Student: A proline sits in a loop of the target, an HD domain-containing protein from Gammaproteobacteria, with nanobody side chains gathered around it. I have both sequences.

Target: MNQTTPPVLLSTEERQAVLEHTTGCFALPPHSPHGPDHWHRVRHNGLLLAETTGANPRVIELFAFFHDSCRETDGWDIEHGPRGADLALAAFTKGRLPASQAELDLLVVACQGHTVERSHADPTIATCWDADRLDLPRVGITVNPDYLCTTAARDPQVIAAAEARAKSREPRFPE

Starting nanobody: EVQLVESGGGLVQAGGSLRLSCVASGITISTYSFAWYRQPPGNERDWVATISVRKTNYADSVKGRFTVSRDNAKNTLYLQMNSLEPEDTATYYCWDNLSRIWGQGTLVTVSS

A model of the two together, with the target as the first chain:
């Protein structure tokens, strides 16, 4: 099999389809701190980190869109990671997830563990979790470098830029 | 191009009912998440309800009085508002979560 191209970003069509699916399932207020604005910042953070961590950028984007898509509350929701993973698995089983089996396996672990696990040896999973943790300032939490998995995420300039994005708000009304 | 057009607002007495419509074009409503928001005079927009493909959630202030539904054949989202109170006075907007756009809004005035 001549698979000579390394993993690349979702195509525009693939990304649109994934976003249609995950936003279609998201039932909290659209502007909740766990909603699509957060997903896009996680994607942005993860793609920046992947430049040095070697993380699979396709899995980064899928994680960003799935990890919080099945939240039932903005409060304590210990099962939302597993529910996001289940949504991704269901999409894969129906032939509608743009991922290989290996990419699905990484995505499932990343979603299941993103709130309960501290670190992971796999650079893609570790990058996913740091991408999410870099967005903590959106809810008033200062990023503690000791709780980040990757050297790339601990860079003070990376943390400061992510904090600025997290505290920046999209207009809630038409501009 | 996606457009959302709200209608059905007007003046109604407290205790009354009103049904708002949000007609979508450029998008199929059956597979997406949509929300109603409202902006009381002089205030910021507040979330009212979200309808996703799996479930509908409501703000505590409207639970039991407001119901969101879809008519896929007309590509239209509805907000049925019952037992209206003066505090429900606002411009009501629908929101498309995927394209991240607002409609132009429809004014509801509830008189005491």
């Amino acid at each position: 099999m001549n698979q000579t191209t390394p993993p690349v970003l979702l195509s525009t069509e693939e990304r649109q389809a994934v976003l249609e699916h995950t936003t279609g399932c998201f039932a909290l207020p659209p502007h909740s701190p766990h909603g699509p604005d957060h997903w896009h910042r996680v994607r942005h953070n993860g793609l920046l980190l992947a430049e040095t961590t070697g993380a699979n950028p396709r899995v980064i984007e899928l994680f960003a869109f799935f990890h919080d898509s099945c939240r039932e509350t903005d409060g304590w929701d210990i099962e939302h990671g597993p529910r996001g993973a289940d949504l991704a698995l269901a999409a894969f089983t129906k032939g509608r997830l743009p991922a290989s089996q290996a990419e699905l396996d990484l995505l499932v672990v990343a979603c299941q563990g993103h709130t309960v696990e501290r670190s992971h040896a796999d650079p893609t999973i570790a990058t996913c979790w740091d991408a999410d943790r870099l967005d903590l300032p959106r809810v008033g939490i200062t990023v503690n470098p000791d709780y980040l998995c990757t050297t790339a995420a601990r860079d003070p300039q990376v943390i400061a830029a992510a904090e600025a994005r997290a505290k920046s708000r999209e207009p809630r009304f038409p501009e | 191009e996606v457009q959302l057009v709200e209608s059905g607002g007007g003046l109604v007495q407290a205790g009354g009912s009103l049904r708002l419509s949000c007609v979508a074009s450029g998008i199929t409503i059956s597979t997406y998440s949509f929300a109603w928001y409202r902006q009381p005079p002089g205030n910021e927009r507040d979330w009212v309800a979200t309808i996703s493909v799996r479930k509908t959630n409501y703000a505590d202030s409207v639970k039991g009085r407001f119901t969101v539904s879809r008519d896929n054949a007309k590509n239209t989202l509805y907000l049925q508002m019952n037992s209206l109170e003066p505090e429900d006075t606002a411009t009501y907007y629908c929101w498309d979560n995927l394209s991240r756009i607002w409609g132009q809004g429809t004014l509801v005035t509830v008189s005491s």

How do they meet?

Tutor: That proline is Pro30, and the binder's Ala35, Tyr37, Trp95 and Asn97 surround it, numbering sequentially along each chain rather than by an antibody scheme. CDR1 and CDR3 also reach a target helix bearing Glu20, CDR2 lies along target Cys25 and Ala27, and the framework meets the target's tail near Phe173. All structures here, and all gains or losses in binding, come from computation, with no measurement to confirm them.

Student: What does L98F do in CDR3?

Tutor: Predicted binding is stronger. Like leucine, the phenylalanine rests against Leu19 and Glu20 of the target helix. The partners are the same, so the gain presumably comes from a broader ring covering them better. This variant becomes the parent sequence, the best so far and the base for further changes.

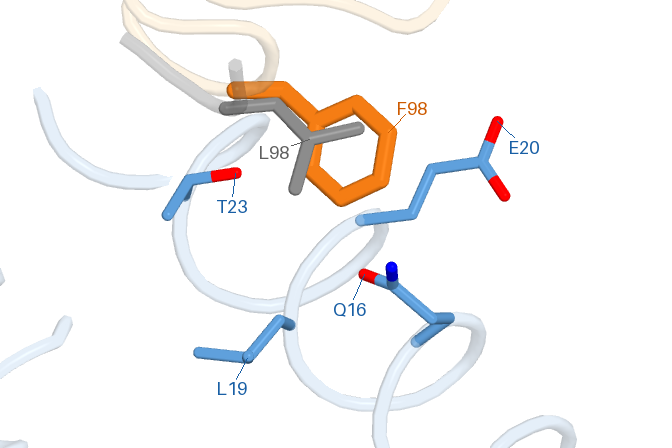
L98F beside target Gln16, Leu19, Glu20 and Thr23, with the old side chain gray, the new one orange and target residues blue. The close-ups each come from a single predicted structure, whose polar contacts are dashed; the description keeps to bonds found in a majority of the models.

Student: What about Y32R+N97Y+R100E?

Tutor: It outperforms the parent sequence in silico. In CDR1, Arg32 turns a hydrogen bond with target Glu20 into a salt bridge. Asn97 lay against target Pro30, whereas Tyr97 also covers Phe26 and Pro29 and hydrogen-bonds to the Leu28 backbone. Position 100 trades a salt bridge with target Asp37 for one with Arg172, leaving Glu100 near Asp37's like charge. No single change can take the credit, and all three carry forward.

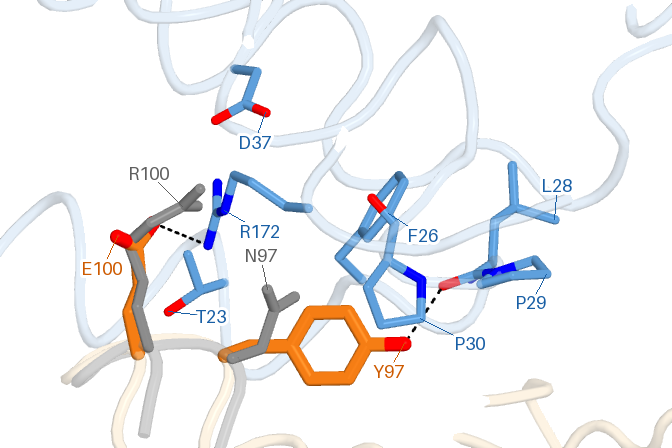
N97Y+R100E with target Phe26, Leu28, Pro29, Pro30, Asp37 and Arg172.

Student: And S33A+E100Q?

Tutor: The modelled interaction gets stronger. Ala33 gives up serine's hydrogen bonds to the backbone of target Thr23, Gly24 and Phe26 but stays against Gly24. Neutral Gln100 loses the salt bridge, escapes the like charge of Asp37 and settles on target Phe173. Binder Tyr37 also gains contact with Pro174 and Glu175 in the tail. Relief of repulsion may contribute, though the changes are not separated. This is the new parent sequence.

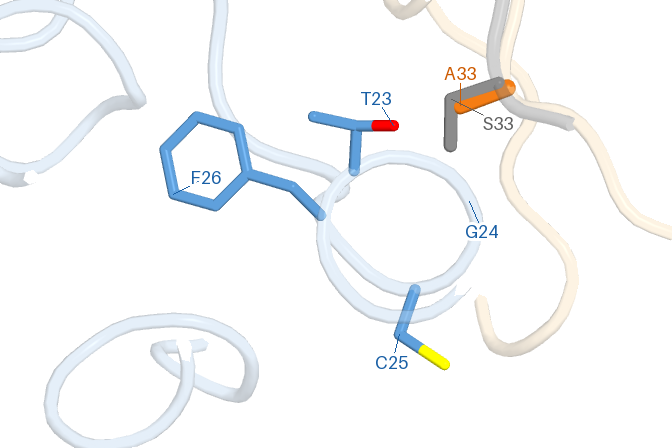
S33A next to target Thr23, Gly24, Cys25 and Phe26.

Student: How does A35L+S52L+K55V fare?

Tutor: It is much less likely to bind, by the model, and no reliable pose emerges. In the parent sequence, Ala35 touches target Pro30, Ser52 fits against Cys25 and Ala27, and Lys55 leans on Glu72. Leucines may crowd places that suit small residues, but that is conjecture. The parent sequence stays.

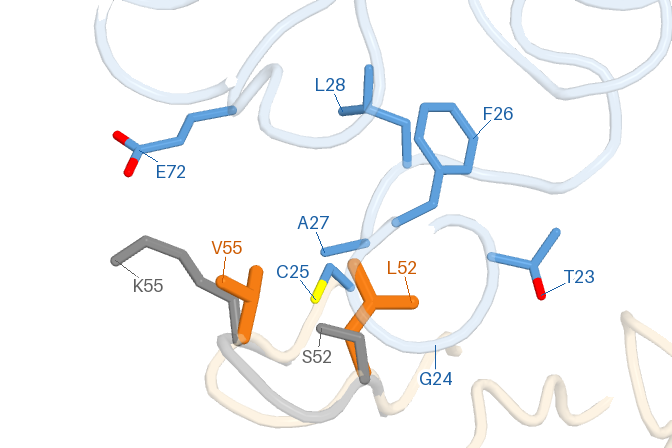
S52L+K55V laid onto the parent sequence's pose, near target Cys25, Ala27 and Glu72.

Student: What happens with R32F+Y97F+F98L?

Tutor: Predicted binding is far weaker, and the model cannot place the binder with confidence. Phe32 cannot form a salt bridge with target Glu20, Phe97 has no hydroxyl for the Leu28 backbone, and Leu98 undoes an earlier gain. Any of these could matter.

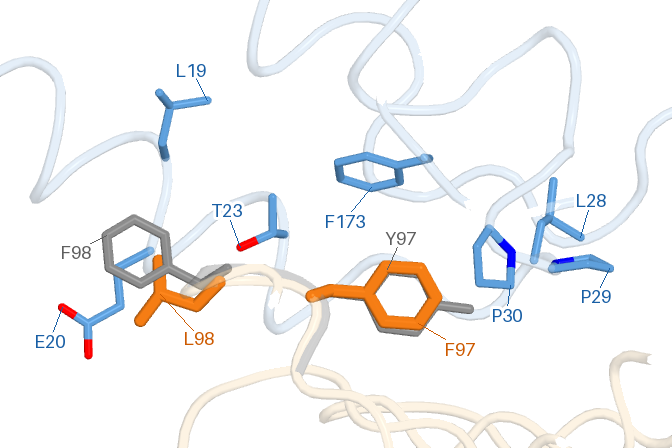
Y97F+F98L superimposed on the parent sequence's pose, with target Leu19, Glu20, Leu28 and Pro30.

Student: And N57P+Y97F?

Tutor: This variant underperforms badly in silico. Pro57 in CDR2 touches target Ala27 but lacks asparagine's hydrogen bond to its backbone. Phe97 stays on Pro30, shifts from Phe26 to Pro29 and loses the bond to Leu28. Binder Tyr37 also lets go of the tail. Losing these polar anchors plausibly loosens the grip on the loop.

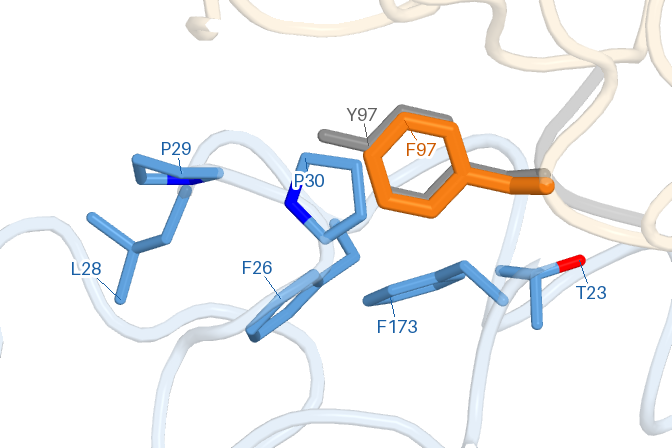
Y97F among target Phe26, Leu28, Pro29 and Pro30.

Student: What does R54I+K55R+Y97N do?

Tutor: The modelled interaction gets much weaker. Arg54 in CDR2 lies against target Cys25 and Cys70 and forms a salt bridge with Glu72, despite the nearby positive Arg83. Ile54 only grazes Cys25, and position 55 moves from Glu72 to Ala27. Asn97 touches Thr23 and Pro30 but loses Phe26 and the Leu28 bond. New hydrogen bonds elsewhere, including binder Thr50 to Leu28, apparently fail to compensate.

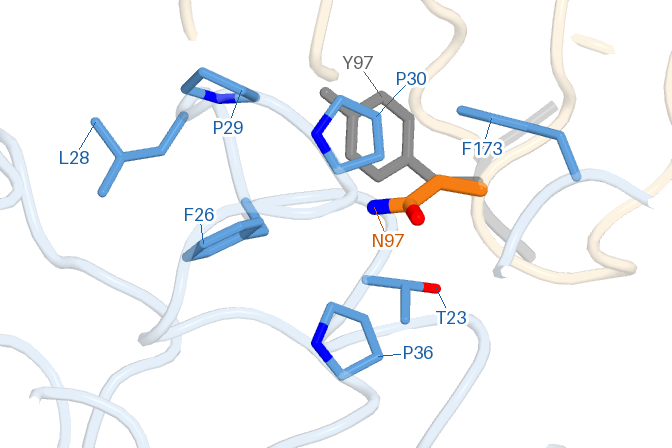
Y97N with target Thr23, Phe26, Leu28 and Pro30.

Student: What about Y97R alone?

Tutor: It is predicted to be very harmful. Arginine hydrogen-bonds to the backbone of both target Phe26 and Leu28 and lies against Thr23 and Phe26, but contact with Pro30 disappears, as does binder Tyr37's hold on the tail. Hydrogen bonding seems insufficient without a ring against the proline.

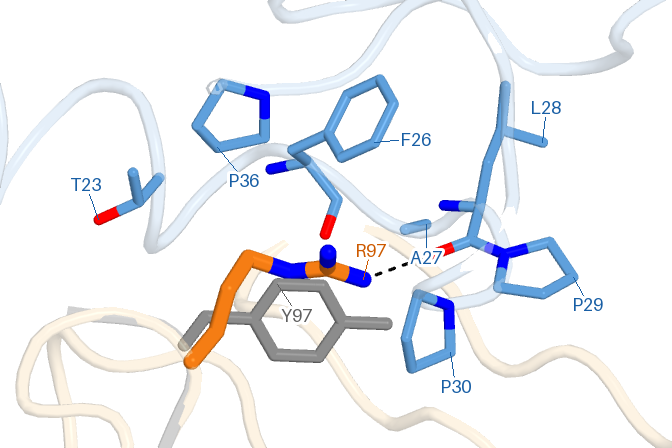
Y97R near target Thr23, Phe26, Leu28 and Pro30.

Student: And Y97F alone?

Tutor: Predicted binding is much weaker. The ring still sits on target Phe26 and Pro30, but the hydrogen bond to Leu28 goes with the hydroxyl. Taken with the arginine variant, this suggests that position 97 needs both ring and hydrogen bond, which tyrosine supplies together.

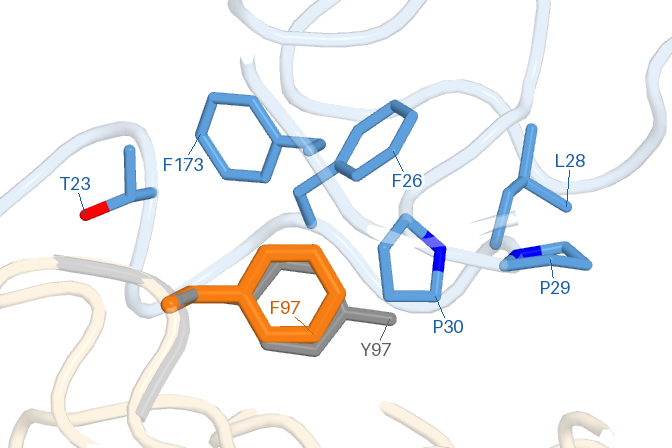
Y97F beside target Phe26, Leu28, Pro30 and Phe173.

Student: How does T31D+Y97F compare?

Tutor: It underperforms the parent sequence in silico, though less severely than Y97F alone. Asp31 in CDR1, like threonine, hardly reaches target Glu20 and Gly24. Phe97 again lacks the Leu28 bond but adds contact with Phe173. Binder Thr50 and Ser52 gain bonds to the target backbone, while Asn57 loses its own. Asp31's contacts do not explain the milder drop.

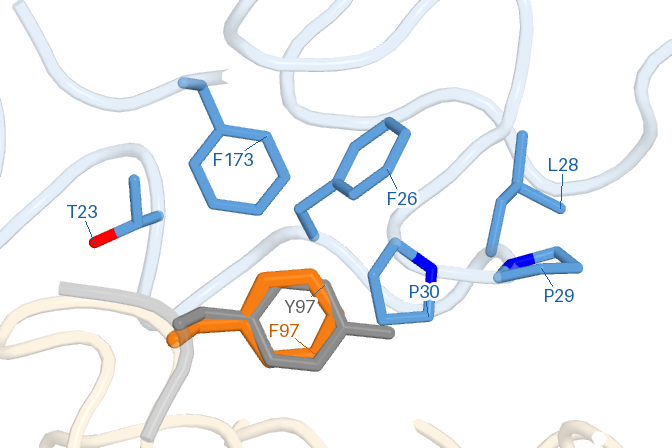
Y97F with target Thr23, Phe26, Leu28, Pro30 and Phe173.

Student: What about S52Y+R54F in CDR2?

Tutor: By the model, it is far less likely to bind, with no dependable pose. Tyrosine may be too large for serine's place against target Cys25 and Ala27, and Phe54 has no charge to pair with Glu72.

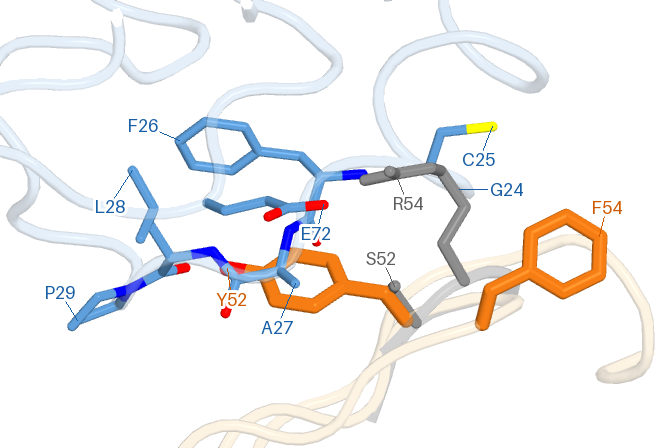
S52Y+R54F laid onto the parent sequence's pose, near target Cys25, Ala27 and Glu72.

Student: And S52F+V53H+F98H?

Tutor: The combination is predicted to be very harmful and yields no convincing complex. Val53 normally rests on target Gly24, with a hydrogen bond between their backbones, and rings at 52 and 53 could prevent that close approach. His98 also puts a smaller, more polar ring where phenylalanine covers target Gln16, Leu19 and Glu20.

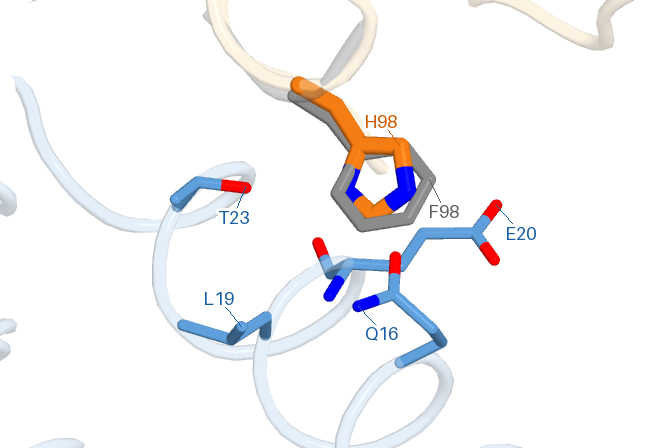
F98H overlaid on the parent sequence's pose, beside target Gln16, Leu19 and Glu20.

Student: What does S52T+V53W+F98Y do?

Tutor: It underperforms heavily in silico, and its placement is uncertain. Thr52 adds only a methyl by target Cys25 and Ala27, and Tyr98 a hydroxyl by the helix, while Trp53 adds considerable bulk at Gly24. Tryptophan is a natural suspect, but nothing isolates it.

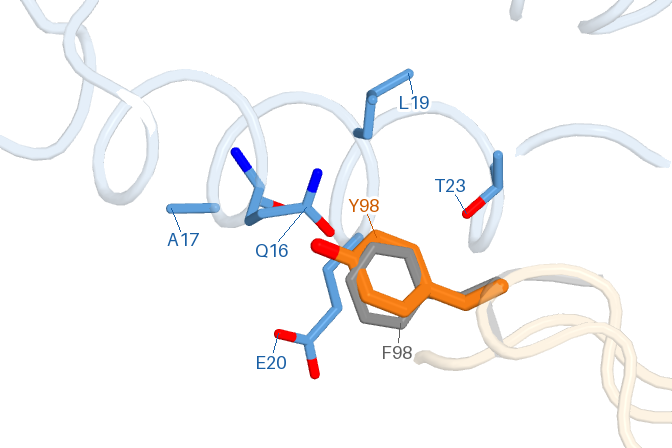
F98Y laid onto the parent sequence's pose, with target Gln16, Ala17, Leu19 and Glu20.

Student: How about A33F+R54Y+F98L?

Tutor: The modelled interaction gets far weaker. Phe33 leaves target Gly24 for Thr23, Phe26 and Pro30, while binder Ala35 and Tyr37 lose Pro30, as though the new ring displaces them. Tyr54 keeps Cys25 but loses Cys70 and the Glu72 salt bridge, and Leu98 no longer reaches Gln16.

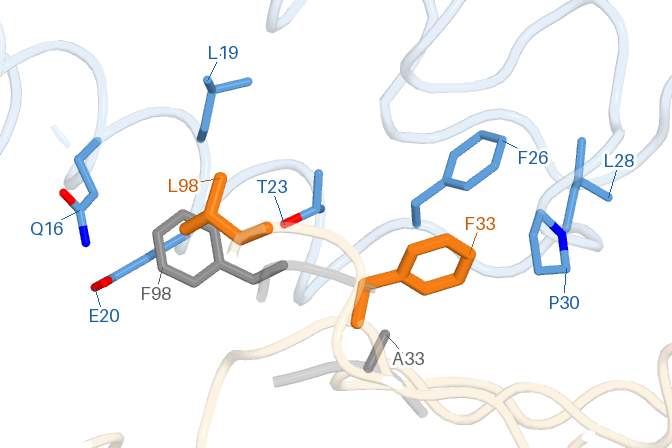
A33F+F98L with target Gln16, Leu19, Glu20, Thr23, Phe26 and Pro30.

Student: And R32K+F98Y?

Tutor: Predicted binding is much weaker. Lys32 keeps the positive charge and touches target Glu20 but forms no salt bridge, perhaps because it lacks arginine's reach and broad tip. Tyr98 retains Leu19 and Glu20 but loses Gln16. Both changes look conservative, and either could be responsible.

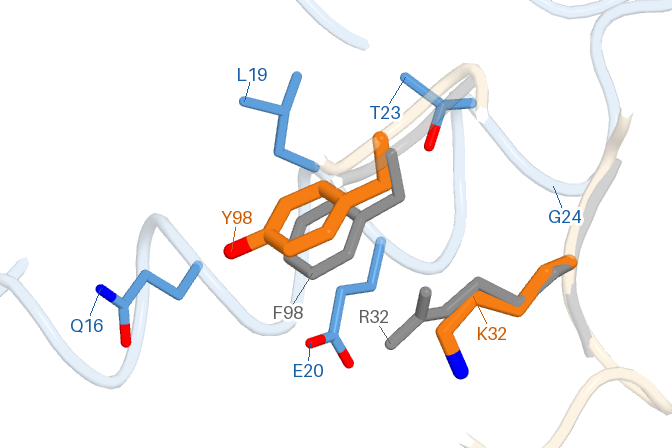
R32K+F98Y beside target Gln16, Leu19, Glu20 and Gly24.

Student: Which design comes out best overall?

Tutor: The parent sequence established by S33A+E100Q. Relative to the start it carries Y32R+S33A+N97Y+L98F+R100Q, with far stronger predicted binding and a confidently modelled interface.

Final nanobody: EVQLVESGGGLVQAGGSLRLSCVASGITISTRAFAWYRQPPGNERDWVATISVRKTNYADSVKGRFTVSRDNAKNTLYLQMNSLEPEDTATYYCWDYFSQIWGQGTLVTVSS

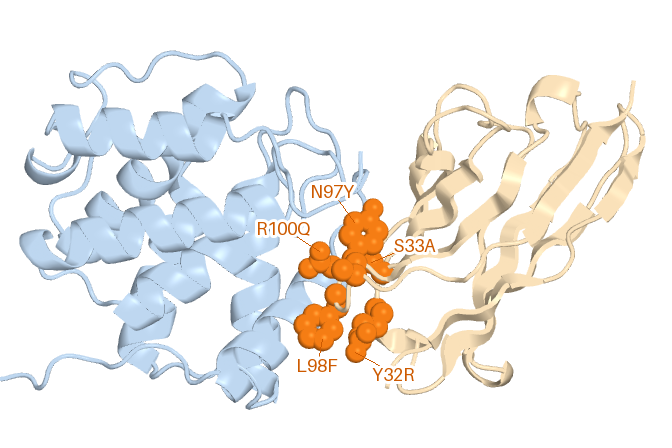
The whole final complex, target pale blue and binder pale orange, with side chains that differ from the start as orange spheres.

Student: So what does this target want from a binder?

Tutor: The predictions most clearly favor tyrosine at binder position 97, with its ring on target Phe26 and Pro30 and its hydroxyl at the Leu28 backbone, and phenylalanine over leucine at 98 against the helix. Binder Ala35, Tyr37, Trp47 and Trp95 complete the enclosure of Pro30.

On evidence from combined changes, they also favor arginines at 32 and 54 for target Glu20 and Glu72, Asn57 for the Ala27 backbone, and neutral glutamine over glutamate at 100. Compact side chains appear to suit 33, 35, 52 and 53, where the binder lies close to the target. The things to avoid are bulk at those positions, losing the salt bridges at 32 and 54, and giving up either the ring or the hydroxyl of Tyr97.